Designing a minibinder against a Gp49 family protein

The target is a Gp49 family protein from the Bacillus cereus group, possibly a single domain of it.

Target sequence: MNKITLDHINAILSDTQFEVDEKHGKLTIVTAMLPNGFTITESAGCVDPINYDKNIGIEICKRKITDKIWYLEGYCLQQKLYEKGDK

Starting binder, 91 residues: DEFLFSDFKSIRELLKYVFDEAMDFYEKSKGFDDGFFSPEDIRIVKEFKEFLFENDDLSDDEVVEYAREFVKKINNSFFSRLLSKALRKKR

A model of the two together, with the target as the first chain:
């Protein structure tokens, strides 16, 4: 493989365990355990608690986690290609 | 996201859906301090959506060509990757 595909990322997400926590009435925290055991934590919060919505906070966090997975998978693929084409 | 790509009859319909979802999420999330989309990203999306609406006779290939120029302006990595996947699906 010489590129990261959306199908690959969706497979990782499908096997990822998510846990949600809320703090102070204005902060969402989401942790993710990837299928290989690696962990990611993201948060999303409001200055004014009146703007806070748990479901929106969760969605922001999950989108941030997805972006990190893309970045990590890109690094992993680059490392694999380097090792394969290296000495 | 992958069911999204398979449910659309054309690249134009897919792009309109992606843009509408991005704008809706931006509006819902702008009360958060670190929302996922920037106002600049949303401005660029609105401009391209308006372009597609005003030029409804473009072929899929023409839409892809214009979409590539708008993708270059977008600073959001998730949005850029989603658009790039949509643009490749025409092949």
């Amino acid at each position: 493989m010489n590129k990261i595909t959306l199908d690959h990322i969706n497979a990782i997400l499908s096997d990822t365990q998510f846990e949600v926590d809320e703090k102070h009435g204005k902060l969402t925290i989401v942790t993710a355990m990837l299928p290989n055991g690696f962990t990611i934590t993201e948060s999303a919060g409001c200055v004014d608690p009146i703007n806070y919505d748990k479901n929106i906070g969760i969605e922001i966090c999950k989108r941030k986690i997805t972006d990190k997975i893309w970045y990590l998978e890109g690094y992993c693929l680059q490392q694999k290609l380097y090792e394969k084409g290296d000495k | 996201d992958e069911f999204l790509f398979s449910d659309f009859k054309s690249i134009r319909e897919l792009l309109k859906y992606v843009f509408d979802e991005a704008m809706d999420f931006y509006e819902k999330s702008k009360g958060f301090d670190d929302g996922f989309f920037s106002p600049e990203d949303i401005r660029i999306v609105k401009e391209f959506k308006e372009f597609l609406f005003e030029n409804d006779d473009l072929s899929d290939d023409e839409v892809v060509e214009y979409a590539r120029e708008f993708v270059k302006k977008i600073n959001n990595s998730f949005f850029s990757r989603l658009l790039s996947k949509a643009l490749r699906k025409k092949r």

The target site includes a strand and loop around A44 to V47, a helical face running from I56 to Y71, and a patch near L6. All structures and binding effects described here are predictions, and none has been measured. Mutations are always in the binder, and each mutant is compared with the parent sequence, the best design up to that point.

1. What does G31T/D34Q do to a loop where G31 grazes target C46 and N51, and D34 forms a salt bridge with target K64? The mutant ranks far lower, with no reliable pose. Threonine may restrict a turn that suits glycine, and glutamine lacks aspartate's charge, but the two effects cannot be separated.

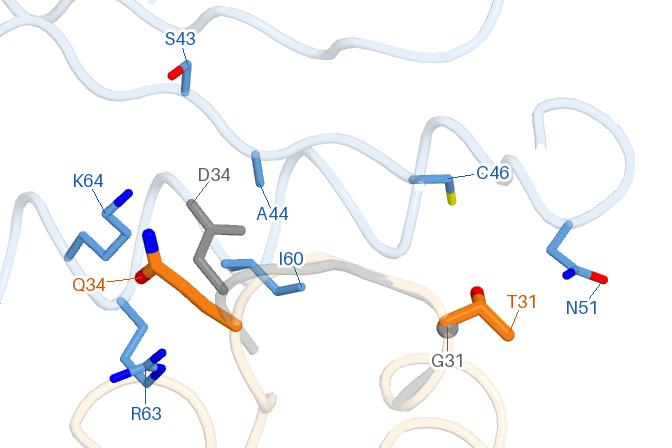
G31T and D34Q near target C46, N51 and K64, with old side chains gray, new ones orange and target residues blue. Throughout, dashed lines are the polar contacts of just the one model drawn; the description keeps to bonds found in a majority of the models.

2. F25 rests on target E59, I60 and R63, and F36 on target R63 and K64. How does F25I/F36L fare? It is computed to be strongly unfavorable, and the complex cannot be modelled with confidence. Both replacements remain hydrophobic, so ring size or flatness probably matters in at least one position.

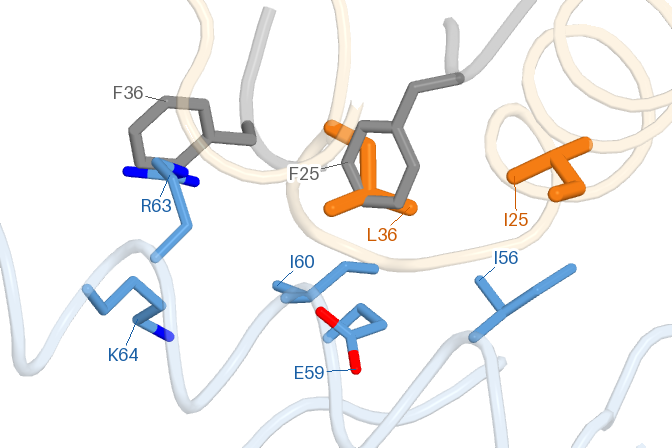
F25I and F36L with target E59, I60, R63 and K64.

3. What follows from D34E/K85G, when D34 pairs with target K64, and K85 lies against target L6 and pairs with target D7? The mutant ranks much worse and has no dependable pose. Glutamate keeps the charge, whereas glycine removes a side chain and tends to loosen helices. K85G is thus the likelier cause, though it is not tested alone.

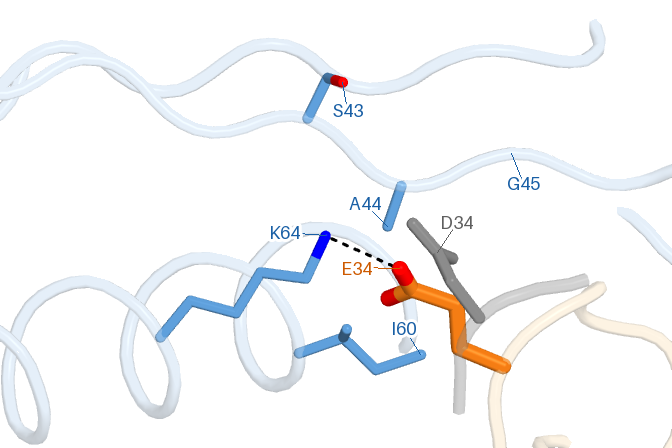
D34E beside target G45, I60 and K64.

4. F25 covers target E59, I60 and R63, while D33 sits against target C46 and V47 and hydrogen bonds to the backbone of G45 and V47. What is the effect of F25M/D33Q? It is expected to hurt, and the binder's placement becomes uncertain. Flexible methionine may cover the helix less well, or the longer glutamine may misalign the backbone bonds.

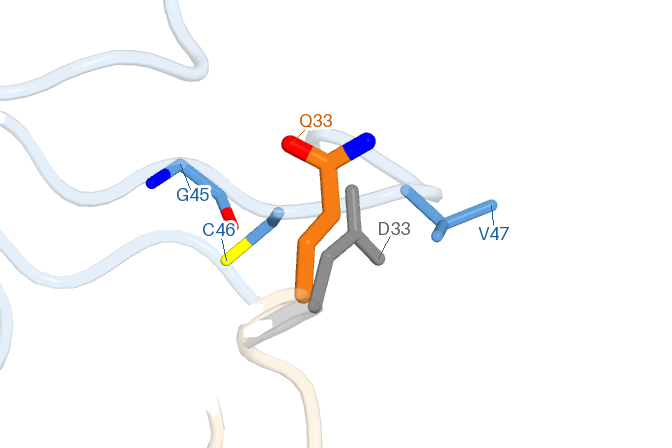
D33Q with target G45, C46 and V47.

5. Where does K28T/D34W/F37I rank, given that K28 leans on target I56, D34 pairs with target K64, and F37 brushes target R63? It ranks far lower, without a credible pose. A bulky tryptophan in the loop or a shorter side chain at 28 could disturb the fit, but no single mutation can be blamed.

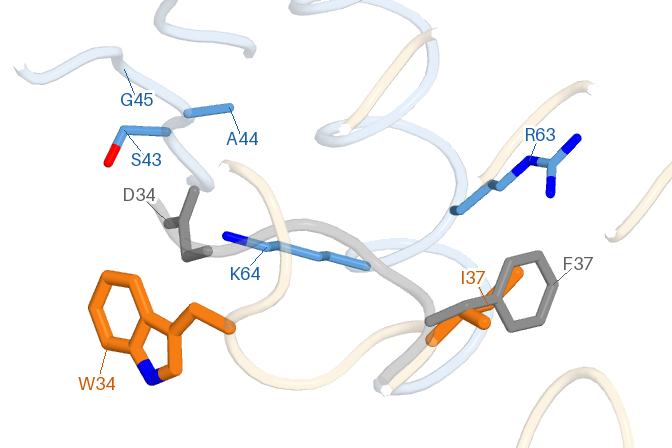
D34W and F37I with target G45, R63 and K64.

6. K28 contacts target I56, G31 skims target C46 and N51, and F36 lies on target R63 and K64. How does K28Y/G31Y/F36D compare? It is greatly inferior by the score, and no trustworthy pose emerges. Aspartate complements the nearby positive charges but gives up the ring's packing surface. The tyrosines may also crowd the interface.

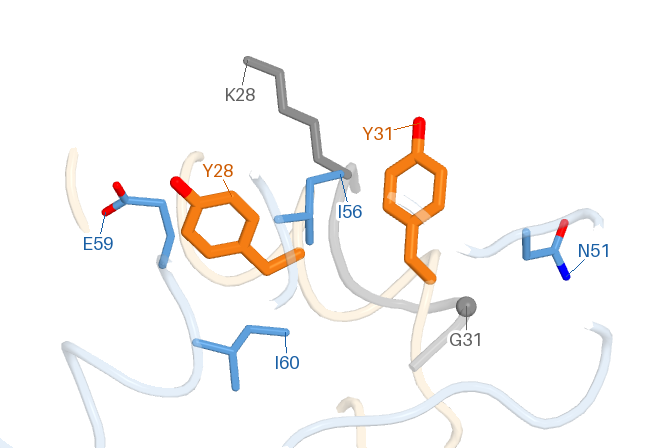
K28Y and G31Y near target N51, I56, E59 and I60.

7. What happens with R81N, where the arginine, in the binder's fourth helix, forms a salt bridge with target D67 and rests on target W70? The mutant ranks worse, and its pose is uncertain. Asparagine is short and neutral, so it probably replaces neither the charge pairing nor the contact with the tryptophan ring.

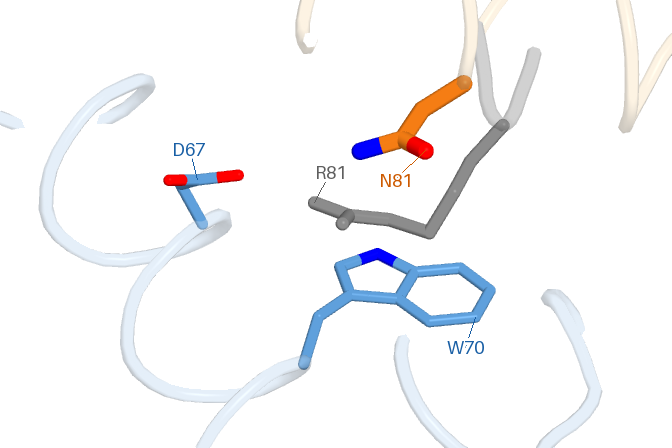
R81N with target D67 and W70.

8. E2, near the binder's N terminus, only grazes target N10. What does E2I do? It ranks higher and becomes the parent sequence. I2 makes no consistent target contact in this model, and a hydrogen bond from binder S77 to target D67 disappears. The contacts do not explain the gain.

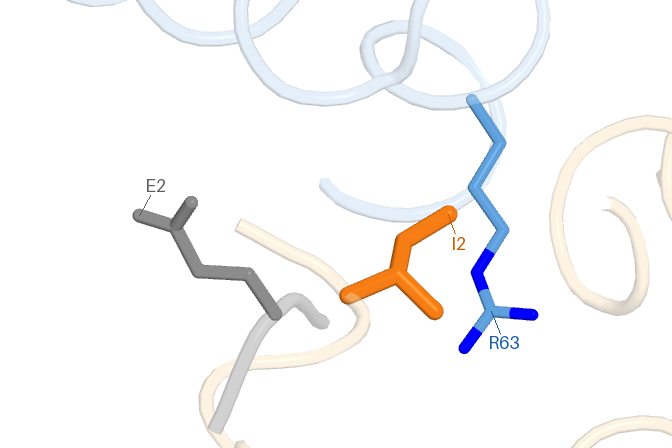
E2I shown with target R63.

9. D1 has no lasting target contact, while F32 nestles among target A44, G45, C46, Y52, I56, G57 and I60. How does D1S/F32W perform? It is computed to be unfavorable. S1 stays free, and W32 keeps those neighbors and adds target D53. Binder G31 and D33 gain hydrogen bonds to the target backbone, and F3 meets target L6. However, binder E21 loses a salt bridge with target R63, S29 leaves target I60, and D33 leaves target C46. The larger ring may be shifting the binder.

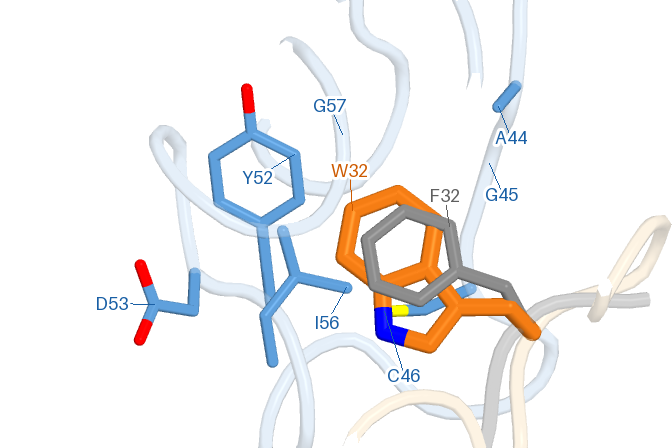
F32W among target A44, G45, C46, Y52, D53, I56 and G57.

10. In the parent sequence, F36 lies against target R63, K64 and D67, and R81 engages target D67 and W70. What comes of F36H/R81Y? The mutant ranks much lower, with no convincing pose. Histidine offers a smaller, more polar ring, and tyrosine cannot form the salt bridge. Either could be responsible.

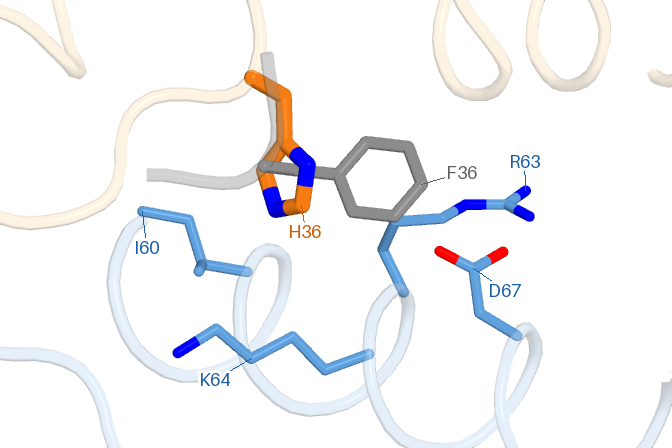
F36H with target I60, R63, K64 and D67.

11. What about F36Y/F78Y, with F36 on target R63, K64 and D67, and F78 just reaching target R63? It is expected to help, and both mutations enter the parent sequence. Y36 rests on target R63 and D67 and hydrogen bonds to D67, while Y78 remains peripheral. Keeping the ring while adding a hydroxyl at 36 is the likely benefit, although neither mutation is isolated.

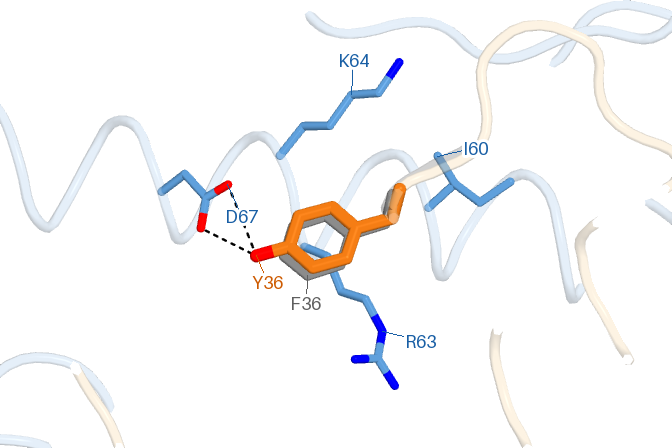
F36Y with target I60, R63, K64 and D67.

12. F32 still occupies the pocket between target A44 to C46, Y52, I56, G57 and I60. How does F32W fare by itself? It is far inferior by the score and yields no reliable pose. Here the loss belongs to tryptophan alone, which suggests that the pocket accommodates one ring better than two.

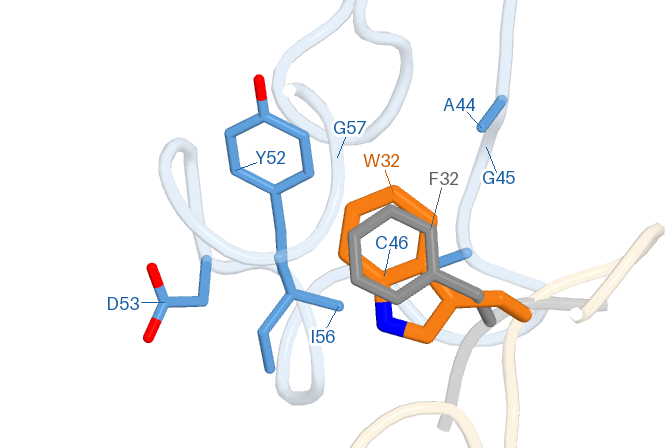
F32W with target A44, G45, C46, Y52, D53, I56 and G57.

13. D1 brushes target L6, E21 pairs with target R63, and D34 holds target K64 through a salt bridge and a backbone hydrogen bond. What does D1K/E21D/D34E bring? It ranks better, and all three mutations carry forward. D21 keeps the bridge to R63 but approaches the like-charged target E59. K1 sits near positive R63, and E34 gives up K64, only grazing target I60. Binder F25 gains contact with target I56, and D33 with target G45. That added packing may outweigh the poorer charge pairing, but credit cannot be assigned. The bridge from position 34 appears dispensable here.

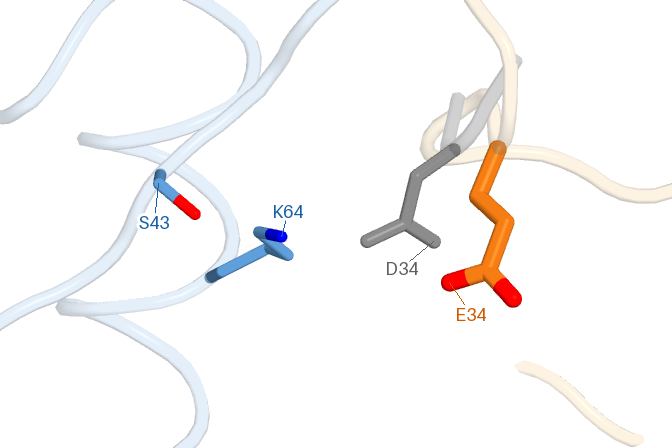
D34E near target S43 and K64.

14. How does F32W do in this parent sequence, where F32 retains the same pocket neighbors? It is computed to be strongly unfavorable. W32 again reaches target D53, binder G31 gains a backbone hydrogen bond with target V47, and Y78 meets target D67. Binder D21 moves away from target E59, but F25 loses target I56 and D33 loses target C46. Tryptophan seems to enter the pocket at the expense of the packing around it.

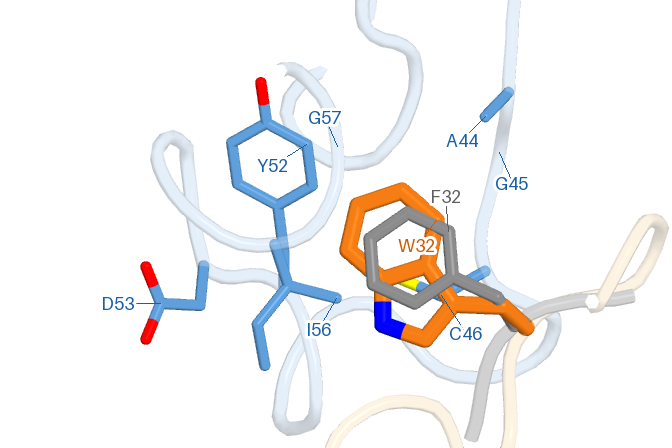
F32W surrounded by target A44, G45, C46, Y52, D53, I56 and G57.

15. F3 rests on target L6, and Y36 covers target R63, K64 and D67 while hydrogen bonding to D67. What results from F3D/Y36E? The mutant ranks far worse. Binder E36 and E34 form salt bridges with target R63 and K64, respectively, but D3 lies near negative target D7. Binder I2 and F25 also lose their contacts with target N10 and I56. The new bridges apparently cannot repay the loss of two rings and the added repulsion.

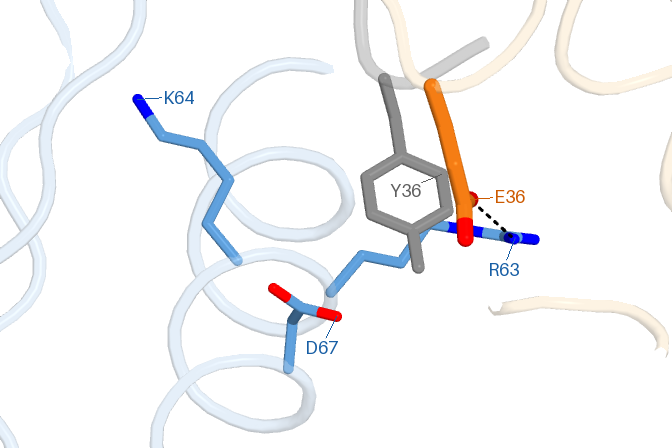
Y36E with target R63, K64 and D67.

16. What does G31V change, where glycine lightly touches target C46 and N51? It is expected to hurt. V31 settles against target N51, while binder Y36 loses contact with target K64. A branched side chain may distort the loop carrying F32, D33 and Y36, which would also fit the earlier mutants with threonine or tyrosine here.

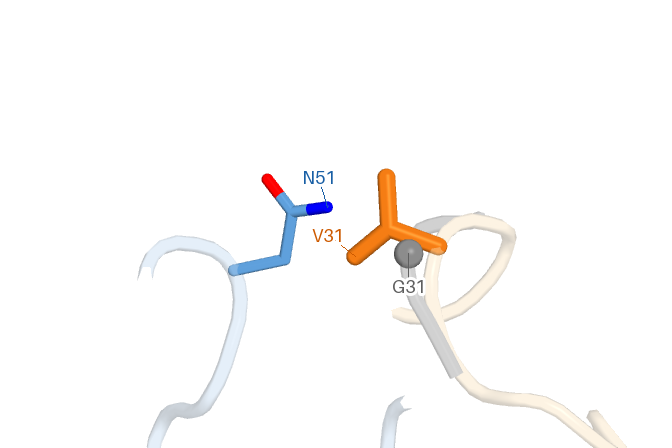
G31V beside target N51.

The best design is mutant 13, which carries D1K/E2I/E21D/D34E/F36Y/F78Y relative to the start. It ranks far higher than the starting binder, and its interface is predicted with confidence.

Final sequence: KIFLFSDFKSIRELLKYVFDDAMDFYEKSKGFDEGYFSPEDIRIVKEFKEFLFENDDLSDDEVVEYAREFVKKINNSYFSRLLSKALRKKR

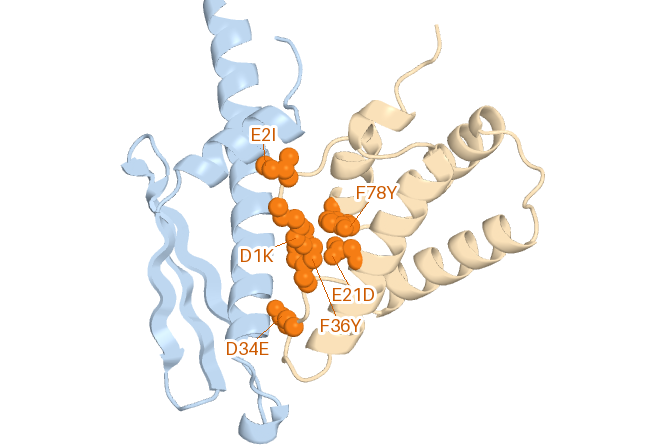
The final complex, with the target pale blue, the binder pale orange and side chains that differ from the start as orange spheres.

For this target, the predictions favor an interface built around the binder's loop from 31 to 36. They favor phenylalanine at 32 in the pocket lined by target C46, Y52, I56 and I60, with glycine before it and aspartate after it, bonding to the backbone of target G45 and V47. At 36 they favor a large aromatic ring over target R63 and K64, with tyrosine adding a hydrogen bond to target D67. Arginine at 81 suits target D67 and W70.

On less direct evidence, they favor phenylalanine at 25 across the target helix, an acid at 21 facing target R63, and hydrophobic residues at 2 to 4 against target N10, L6 and D7. They argue against tryptophan at 32, added bulk at 31, a short neutral residue at 81, and probably glycine at 85. Trading aromatic packing for salt bridges is also predicted to be a poor exchange.